User: The target is a hemerythrin family protein from Acidobacteriota.

Target sequence: MSRQWKPSFCSQDPQVDEDHRALFKLLDQLATHRRESDLEDLNGLLDQLLEYTFAHFSREENAMRIAGYPKLARHSEQHEAMRKALIESLRTVARGQVALPTFIQHLKDSFTYHFETDDMTFVTWEKARQAPEKKSDMPIQAGRSPRRGPLPTYSLGPGC

Starting binder: MDPVIRRLKEFLEMYKEVLREIRAYLRASTGGRSKAEHRFVANIAQKIIRGAERDIRERERRLQ

Computed backbone of the complex, before any changes:
């Protein structure tokens, strides 16, 4: 079954969130595609997937760098491994060693696994750093106290 | 050079090598079923190359 987008998947970077949302939509379309003999339809879906994925890796690594994510180097190694695996899979398909539906299933599984493990580790770390701000407002004591007006802490909407 | 740009350029060269390999298979092919699959894979490789080139240009622009 295709994985549905959830608000809990949202990071602090709207561009990265849009990339992940687009990825889930494309993976859902690939999962429901049942006509293995129609290469033109499938080519269009795979073109979109691969274009978003390569641009996404760069944007995601940049977001991690800006946030100071301590596991950025390890995450970049995982992206490199995925690119290398894709290169080898393309060669095996081109040589007729792997059937095209098997290659497509492998792509879907690889991107899903990466998101659920590697990307969500970053999202979880990021949320832990942004734990809800403790309210430190104290009642204004009698006397000539400085004004203190707490501003509501902004929270992201569910539509990430 | 930015380390991310260097890595992307290395992968770009690997994808270009794959594309050359696929095109060699297409030139050697006498036709038939595998021709469509080779053309499909070549199209994928070409799209990956174009995306990587765009990503490199975009990142280089941000570093100016």
């Amino acid at each position: 079954m295709s994985r549905q987008w959830k608000p809990s998947f949202c990071s602090q970077d709207p561009q990265v969130d849009e990339d992940h949302r687009a990825l889930f939509k494309l993976l859902d379309q690939l999962a429901t595609h049942r006509r293995e003999s129609d290469l033109e339809d499938l080519n269009g879906l795979l073109d979109q997937l691969l274009e978003y994925t390569f641009a996404h890796f760069s944007r995601e690594e940049n977001a991690m760098r800006i946030a100071g994510y301590p596991k950025l180097a390890r995450h970049s190694e995982q992206h490199e491994a995925m690119r290398k695996a894709l290169i080898e899979s393309l060669r095996t398909v081109a040589r007729g060693q792997v059937a095209l539906p098997t290659f497509i299933q492998h792509l879907k599984d690889s991107f899903t696994y990466h998101f659920e493990t590697d990307d969500m580790t970053f999202v979880t770390w990021e949320k832990a750093r942004q734990a809800p701000e403790k309210k430190s407002d104290m009642p204004i004591q009698a006397g000539r106290s400085p004004r203190r007006g707490p501003l509501p802490t902004y929270s992201l909407g569910p539509g990430c | 050079m930015d380390p991310v740009i260097r890595r992307l350029k290395e992968f770009l060269e690997m994808y270009k090598e794959v594309l050359r390999e696929i095109r060699a298979y297409l030139r050697a092919s006498t036709g038939g079923r595998s021709k469509a699959e080779h053309r499909f894979v070549a199209n994928i490789a070409q799209k990956i190359i174009r995306g990587a080139e765009r990503d490199i240009r975009e990142r280089e622009r941000r570093l100016q």

Expert: All the structures and binding outcomes here are computed by a model, and none is measured.

User: The first step gives the binder alanine in place of Arg7 and histidine in place of Phe40. What happens?

Expert: Arg7 is in the first helix and Phe40 in the second, but their contacts are unknown because the starting binder cannot be placed reliably on the target. The pair is predicted to diminish binding, so the start remains the reference, the best design so far. The variant's placement is also uncertain, leaving the loss unexplained.

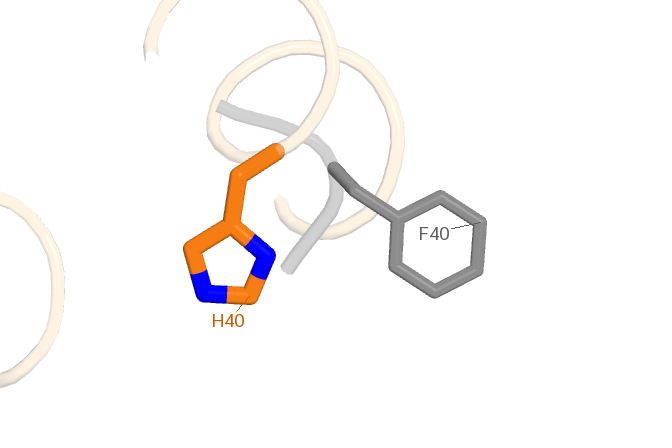
Histidine (orange) in place of Phe40 (gray), with the old binder laid onto the new pose; target residues, blue in close-ups, are too distant to draw here. These views use one predicted model apiece and draw its polar contacts as dashes; the text counts only contacts that most of the models share.

User: What about leucine in place of Phe11?

Expert: This first-helix phenylalanine has no reliable contacts to describe. Leucine comes out ahead in the prediction and enters the reference. It rests against the target's Arg83 and Lys84, whose long hydrocarbon stems may accommodate it more easily than a rigid ring.

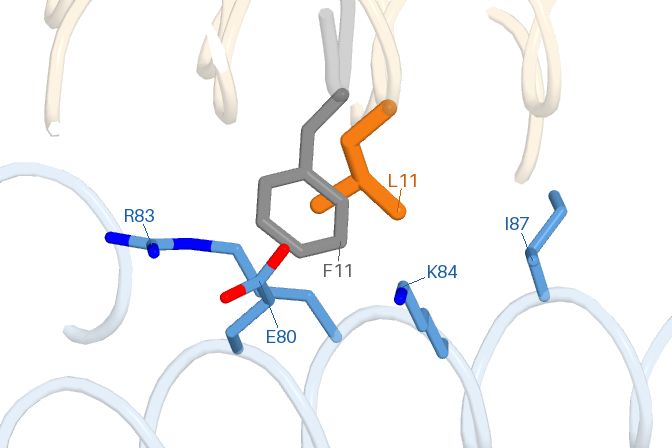
Leucine in place of Phe11, with target Glu80, Arg83, Lys84 and Ile87.

User: And aspartate in place of Glu21, with methionine in place of Lys47?

Expert: Glu21, in the first helix, forms salt bridges with target Arg91 and Arg95, while Lys47, in the second, forms one with target Asp47. Predicted binding is about the same, and neither mutation is kept. Asp21 makes no lasting contact, while Met47 lies against target Asp47 and Leu50. Added nonpolar contact, including binder Met14 against target Ile87, may offset the lost charge pairs.

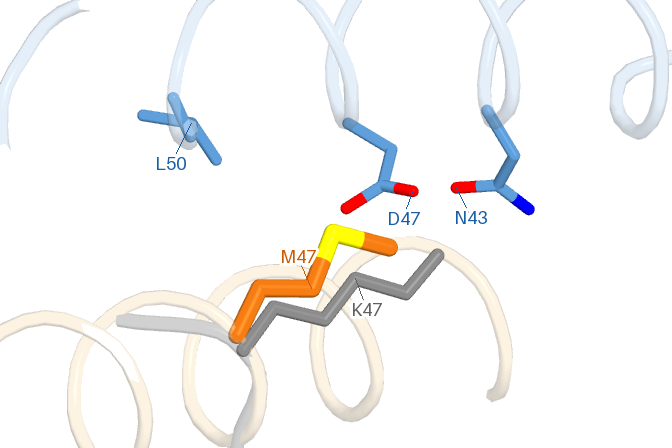
Methionine in place of Lys47, with target Asn43, Asp47 and Leu50.

User: How does leucine in place of Ala45 fare?

Expert: This second-helix alanine only grazes target Ile87 and Leu90. The predicted effect is negative, so alanine stays. The binder no longer has a dependable placement, perhaps because a larger side chain here crowds the target helix.

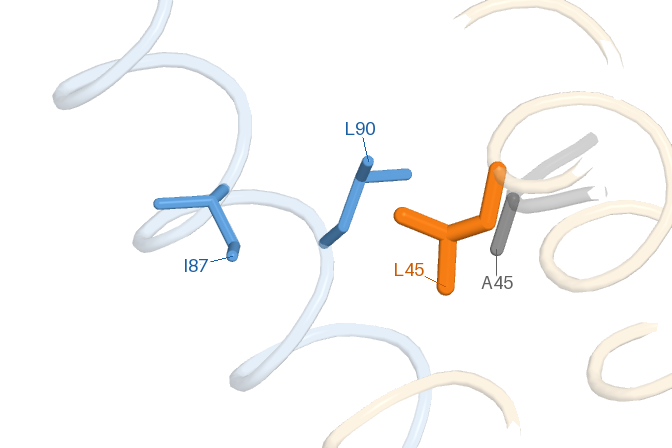
Leucine in place of Ala45, with target Ile87 and Leu90.

User: The next step puts phenylalanine in place of Glu37.

Expert: Glu37, early in the second helix, just brushes target Leu100. The mutation brings a large predicted gain and is carried forward. Phe37 sits against target Val93, and binder Tyr25 and Phe40 gain contacts with target Ala94 and Leu39, respectively. This hydrophobic patch probably suits a ring much better than a carboxylate, which is costly to take out of water.

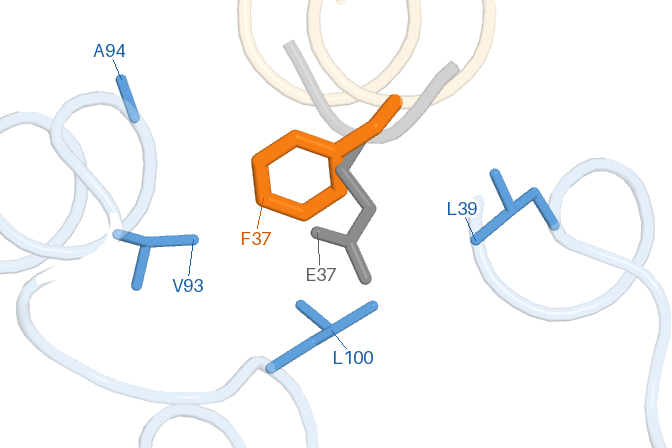
Phenylalanine in place of Glu37, with target Leu39, Val93, Ala94 and Leu100.

User: What does alanine in place of Arg7 do alone?

Expert: In the current reference, Arg7 forms a salt bridge with target Glu80. The prediction hardly moves, and the reference stands. Alanine scarcely reaches that glutamate, so the bridge appears dispensable. This points to His40 as the likelier cause of the first step's loss, although the surrounding design differed then.

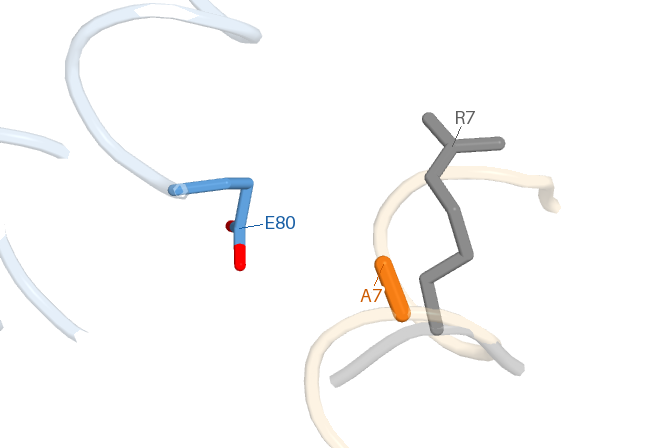
Alanine in place of Arg7, with target Glu80.

User: What about glutamate in place of Phe40 and histidine in place of Arg54?

Expert: Phe40 nestles among target Leu39, Leu42, Asn43, Leu46 and Leu100, and Arg54, farther along the second helix, pairs with target Glu51. This variant comes out far behind in the prediction and is dropped. It has no trustworthy pose. A charge among those leucines is a likely cause, but the two mutations cannot be separated here.

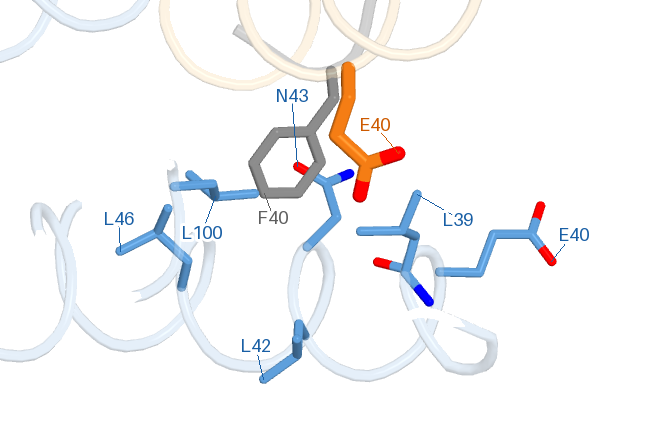
Glutamate in place of Phe40, with target Leu39, Leu42, Asn43, Leu46 and Leu100.

User: And tryptophan in place of Phe37, with tyrosine in place of its neighbor His38?

Expert: Phe37 touches target Val93, and His38 hydrogen-bonds to the backbone of target Ala94. The result is a predicted loss, so neither mutation is retained. Trp37 keeps the valine contact and reaches target Glu36, while Tyr38 only skims the alanine. The missing hydrogen bond, the added bulk or both could be responsible.

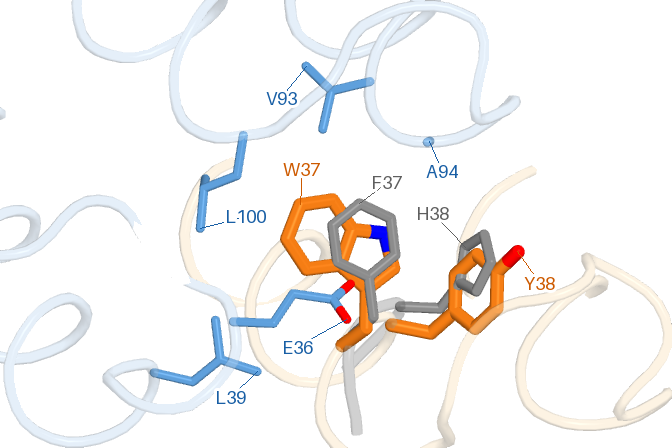
Tryptophan and tyrosine in place of Phe37 and His38, with target Glu36, Val93 and Ala94.

User: What follows from phenylalanine in place of Glu21?

Expert: Glu21 bridges to target Arg91 and Arg95. The mutation is predicted to diminish binding sharply, and glutamate stays. The ring leans on Arg95, but both salt bridges disappear, and binder Tyr25 loses target Ala94. Aspartate was tolerated earlier without steady bridges, albeit alongside another mutation, so what matters may be a negative charge near these arginines or the absence of a bulky ring.

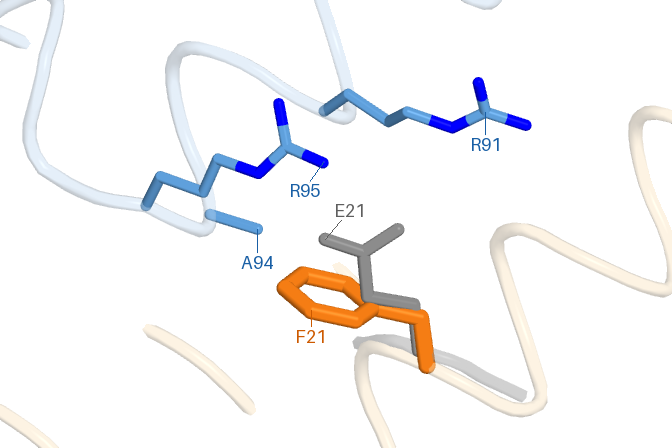
Phenylalanine in place of Glu21, with target Arg91, Ala94 and Arg95.

User: How about leucine in place of Gly51?

Expert: Gly51, in the second helix, makes only faint contact with target Phe54. Leucine is predicted to boost binding and joins the reference. It lies against target Leu50, Glu51 and Phe54, probably filling space that glycine leaves empty. Leucine also favors a helix more than glycine does.

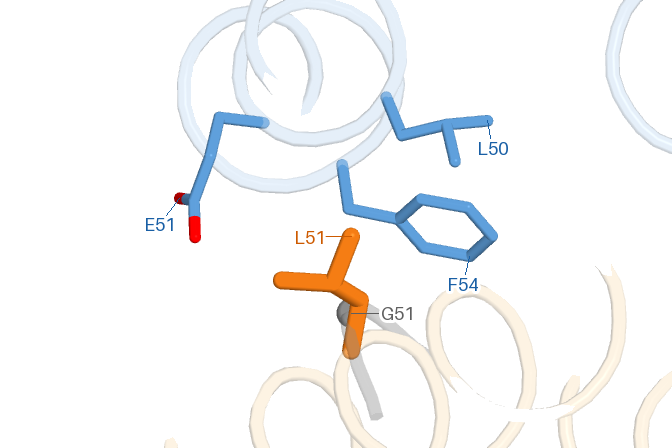
Leucine in place of Gly51, with target Leu50, Glu51 and Phe54.

User: The next step is alanine in place of Arg59.

Expert: Late in the second helix, Arg59 touches target Ser58 and pairs with Glu61, but also sits near the target's positive Arg83. The predicted effect is neutral, so arginine remains. Alanine holds no steady contact, while binder Lys47 gains a bridge to target Asp47. Removing an attraction and a repulsion together may roughly cancel.

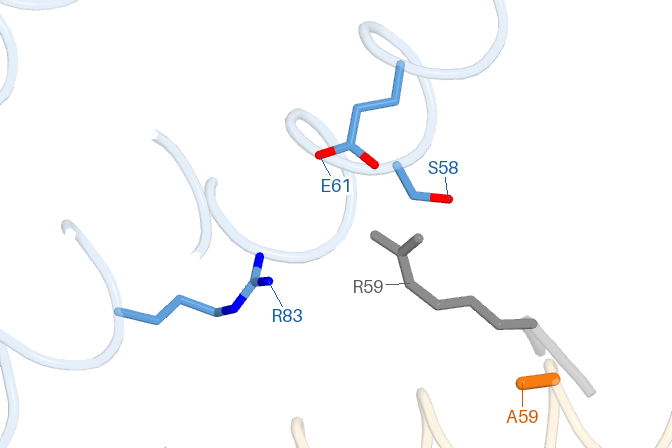
Alanine in place of Arg59, with target Ser58, Glu61 and Arg83.

User: And aspartate in place of Arg62?

Expert: Arg62, near the binder's end, hydrogen-bonds to target Ser58. The variant comes out level in the prediction and is not adopted. Aspartate finds no stable partner, suggesting that this peripheral bond contributes little.

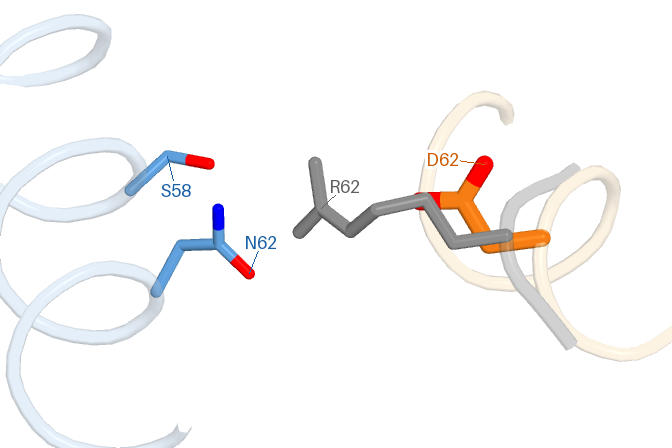
Aspartate in place of Arg62, with target Ser58 and Asn62.

User: What happens with proline in place of Phe40?

Expert: Phe40 still contacts target Leu39, Leu42, Asn43, Leu46 and Leu100. The predicted loss is large, and phenylalanine stays. Proline reaches only Leu39 of that group, and binder Lys47 loses target Leu50. Proline can distort a helix, but the histidine and glutamate variants also fell behind, so the shared problem is plausibly the loss of a large hydrophobic side chain.

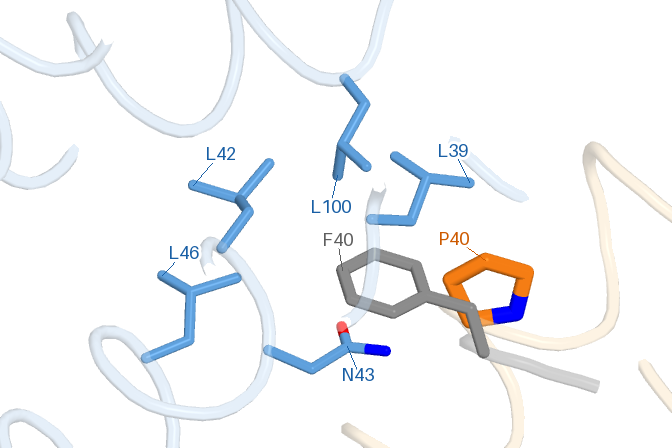
Proline in place of Phe40, with target Leu39, Leu42, Asn43, Leu46 and Leu100.

User: What about valine in place of Ile44?

Expert: Ile44, midway along the second helix, touches target Leu46 and Leu90. Predicted binding is essentially unchanged, and the reference keeps isoleucine. The shorter valine retains only Leu90, so a branched hydrophobic residue seems sufficient even without spanning both target helices.

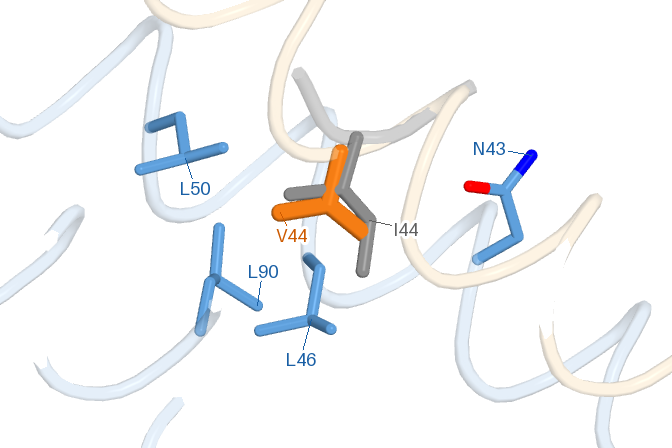
Valine in place of Ile44, with target Asn43, Leu46, Leu50 and Leu90.

User: And leucine in place of Val41?

Expert: Val41, in the second helix, rests on target Leu90. The predicted effect is positive, making this the new reference. Leucine contacts target Val93 and Ala94 instead, and its longer reach probably fits that patch better, even though binder Ile48 loses touch with target Phe54.

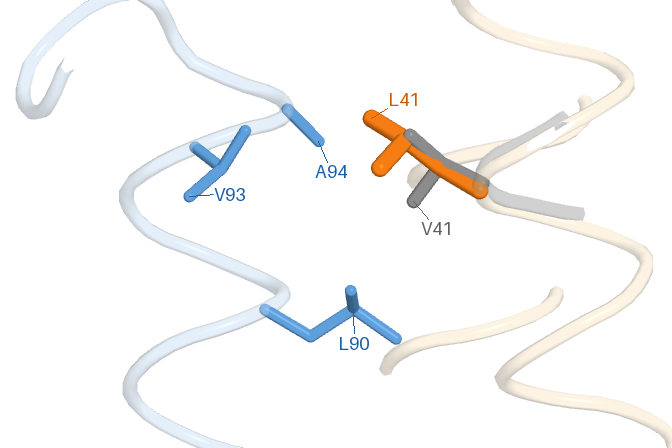
Leucine in place of Val41, with target Leu90, Val93 and Ala94.

User: How does phenylalanine in place of Leu51 compare?

Expert: Leu51 meets target Leu50, Glu51 and Phe54. Phenylalanine comes out behind in the prediction, so leucine is retained. The ring keeps the same partners and the second helix gains contacts, but binder Met14, Glu21 and Ile22 lose their packing against target Lys84, Arg91 and Leu90, respectively. The extra bulk may tilt the first helix away.

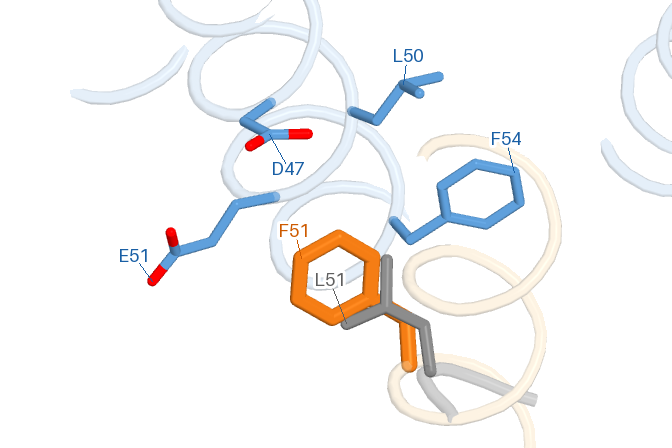
Phenylalanine in place of Leu51, with target Asp47, Leu50, Glu51 and Phe54.

User: What does tyrosine in place of Arg59 do?

Expert: Arg59 still pairs with target Glu61, close to the like charge of target Arg83. There is no clear predicted change, and the reference holds. Tyrosine makes no persistent contact, and binder Asp55 loses its bridge to target Arg83. As with alanine, the result suggests that position 59 matters little.

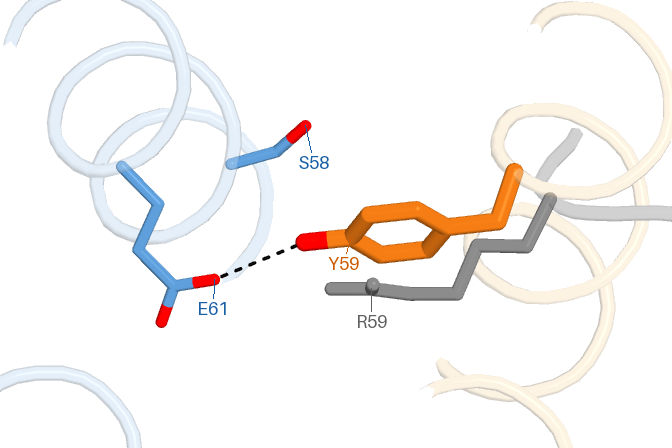
Tyrosine in place of Arg59, with target Ser58 and Glu61.

User: Next comes arginine in place of Tyr25, with leucine in place of Ala52.

Expert: Tyr25, in the first helix, lies against target Ala94 and Arg95, while Ala52, in the second, grazes target Phe54. The predicted effect is strongly negative, and the pair is set aside. Arg25 keeps the tyrosine's partners but brings a positive charge beside target Arg95, and Leu52 settles against Phe54. Packing also shifts along the binder's first helix, with Tyr15 gaining contacts and Met14, Glu21 and Ile22 losing some. Charge repulsion is a plausible cause, though this step does not isolate it.

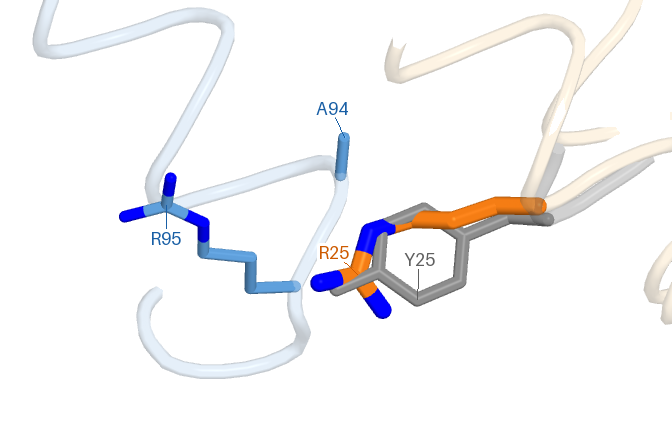
Arginine in place of Tyr25, with target Ala94 and Arg95.

User: And isoleucine in place of Tyr15, again with leucine in place of Ala52?

Expert: Tyr15, in the first helix, touches target Ile87, and Ala52 lightly brushes target Phe54. Together the mutations give a predicted gain, and both are kept. Ile15 holds the Ile87 contact and Leu52 presses against Phe54. Binder Leu11 now reaches target Ile87, binder Glu17 bridges to target Arg91, and binder Val18 moves from target Ile87 to Leu90, while binder Ile22 and Arg59 give up contacts. The smaller residue at 15 may let the helix seat better, but neither mutation can take sole credit. Since Leu52 appears in both pairs, Arg25 is the likelier source of the previous loss.

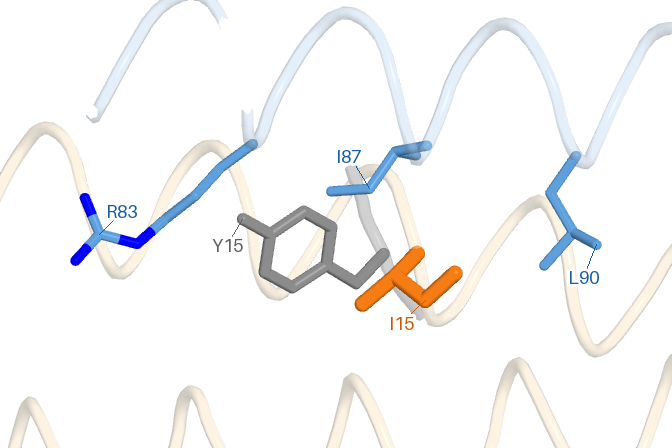
Isoleucine in place of Tyr15, with target Arg83, Ile87 and Leu90.

User: Which design ranks best overall?

Expert: The current reference, which is far ahead of the start in predicted binding and has a confidently modelled interface. It carries the mutations to Leu11, Ile15, Phe37, Leu41, Leu51 and Leu52.

Final binder: MDPVIRRLKELLEMIKEVLREIRAYLRASTGGRSKAFHRFLANIAQKIIRLLERDIRERERRLQ

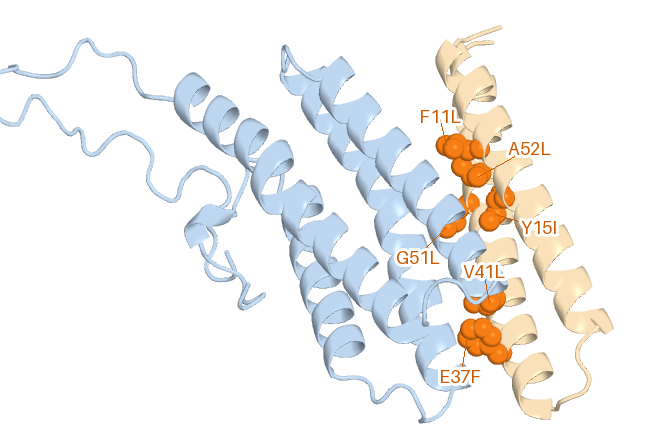
The whole final complex, with the target pale blue, the binder pale orange and the side chains that differ from the start as orange spheres.

User: What does this target want from a binder?

Expert: The predictions favor a hydrophobic face spread over both binder helices. On the second, they favor phenylalanine at 40 for the target's cluster of Leu39, Leu42, Leu46 and Leu100, phenylalanine at 37 for target Val93 and Leu100, and leucine at 41 for target Val93 and Ala94. Isoleucine or valine serves at 44, and Ile48 with leucines at 51 and 52 extends the face over target Leu50, Phe54, Leu86 and Ile87. On the first helix, aliphatic side chains at 11 and 15 suit the area around target Ile87, though the evidence for 15 and 52 comes from a paired change.

Beside target Arg91 and Arg95, the predictions favor an acidic residue at binder position 21 and keeping tyrosine at 25. The binder's outlying arginines at 7, 59 and 62 appear replaceable.

They argue against polar residues or proline at 40, glutamate at 37, phenylalanine at 21 and probably a positive charge at 25. Size also has limits within the hydrophobic face, where predicted binding is better with alanine than leucine at 45, and with leucine than phenylalanine at 11 and 51.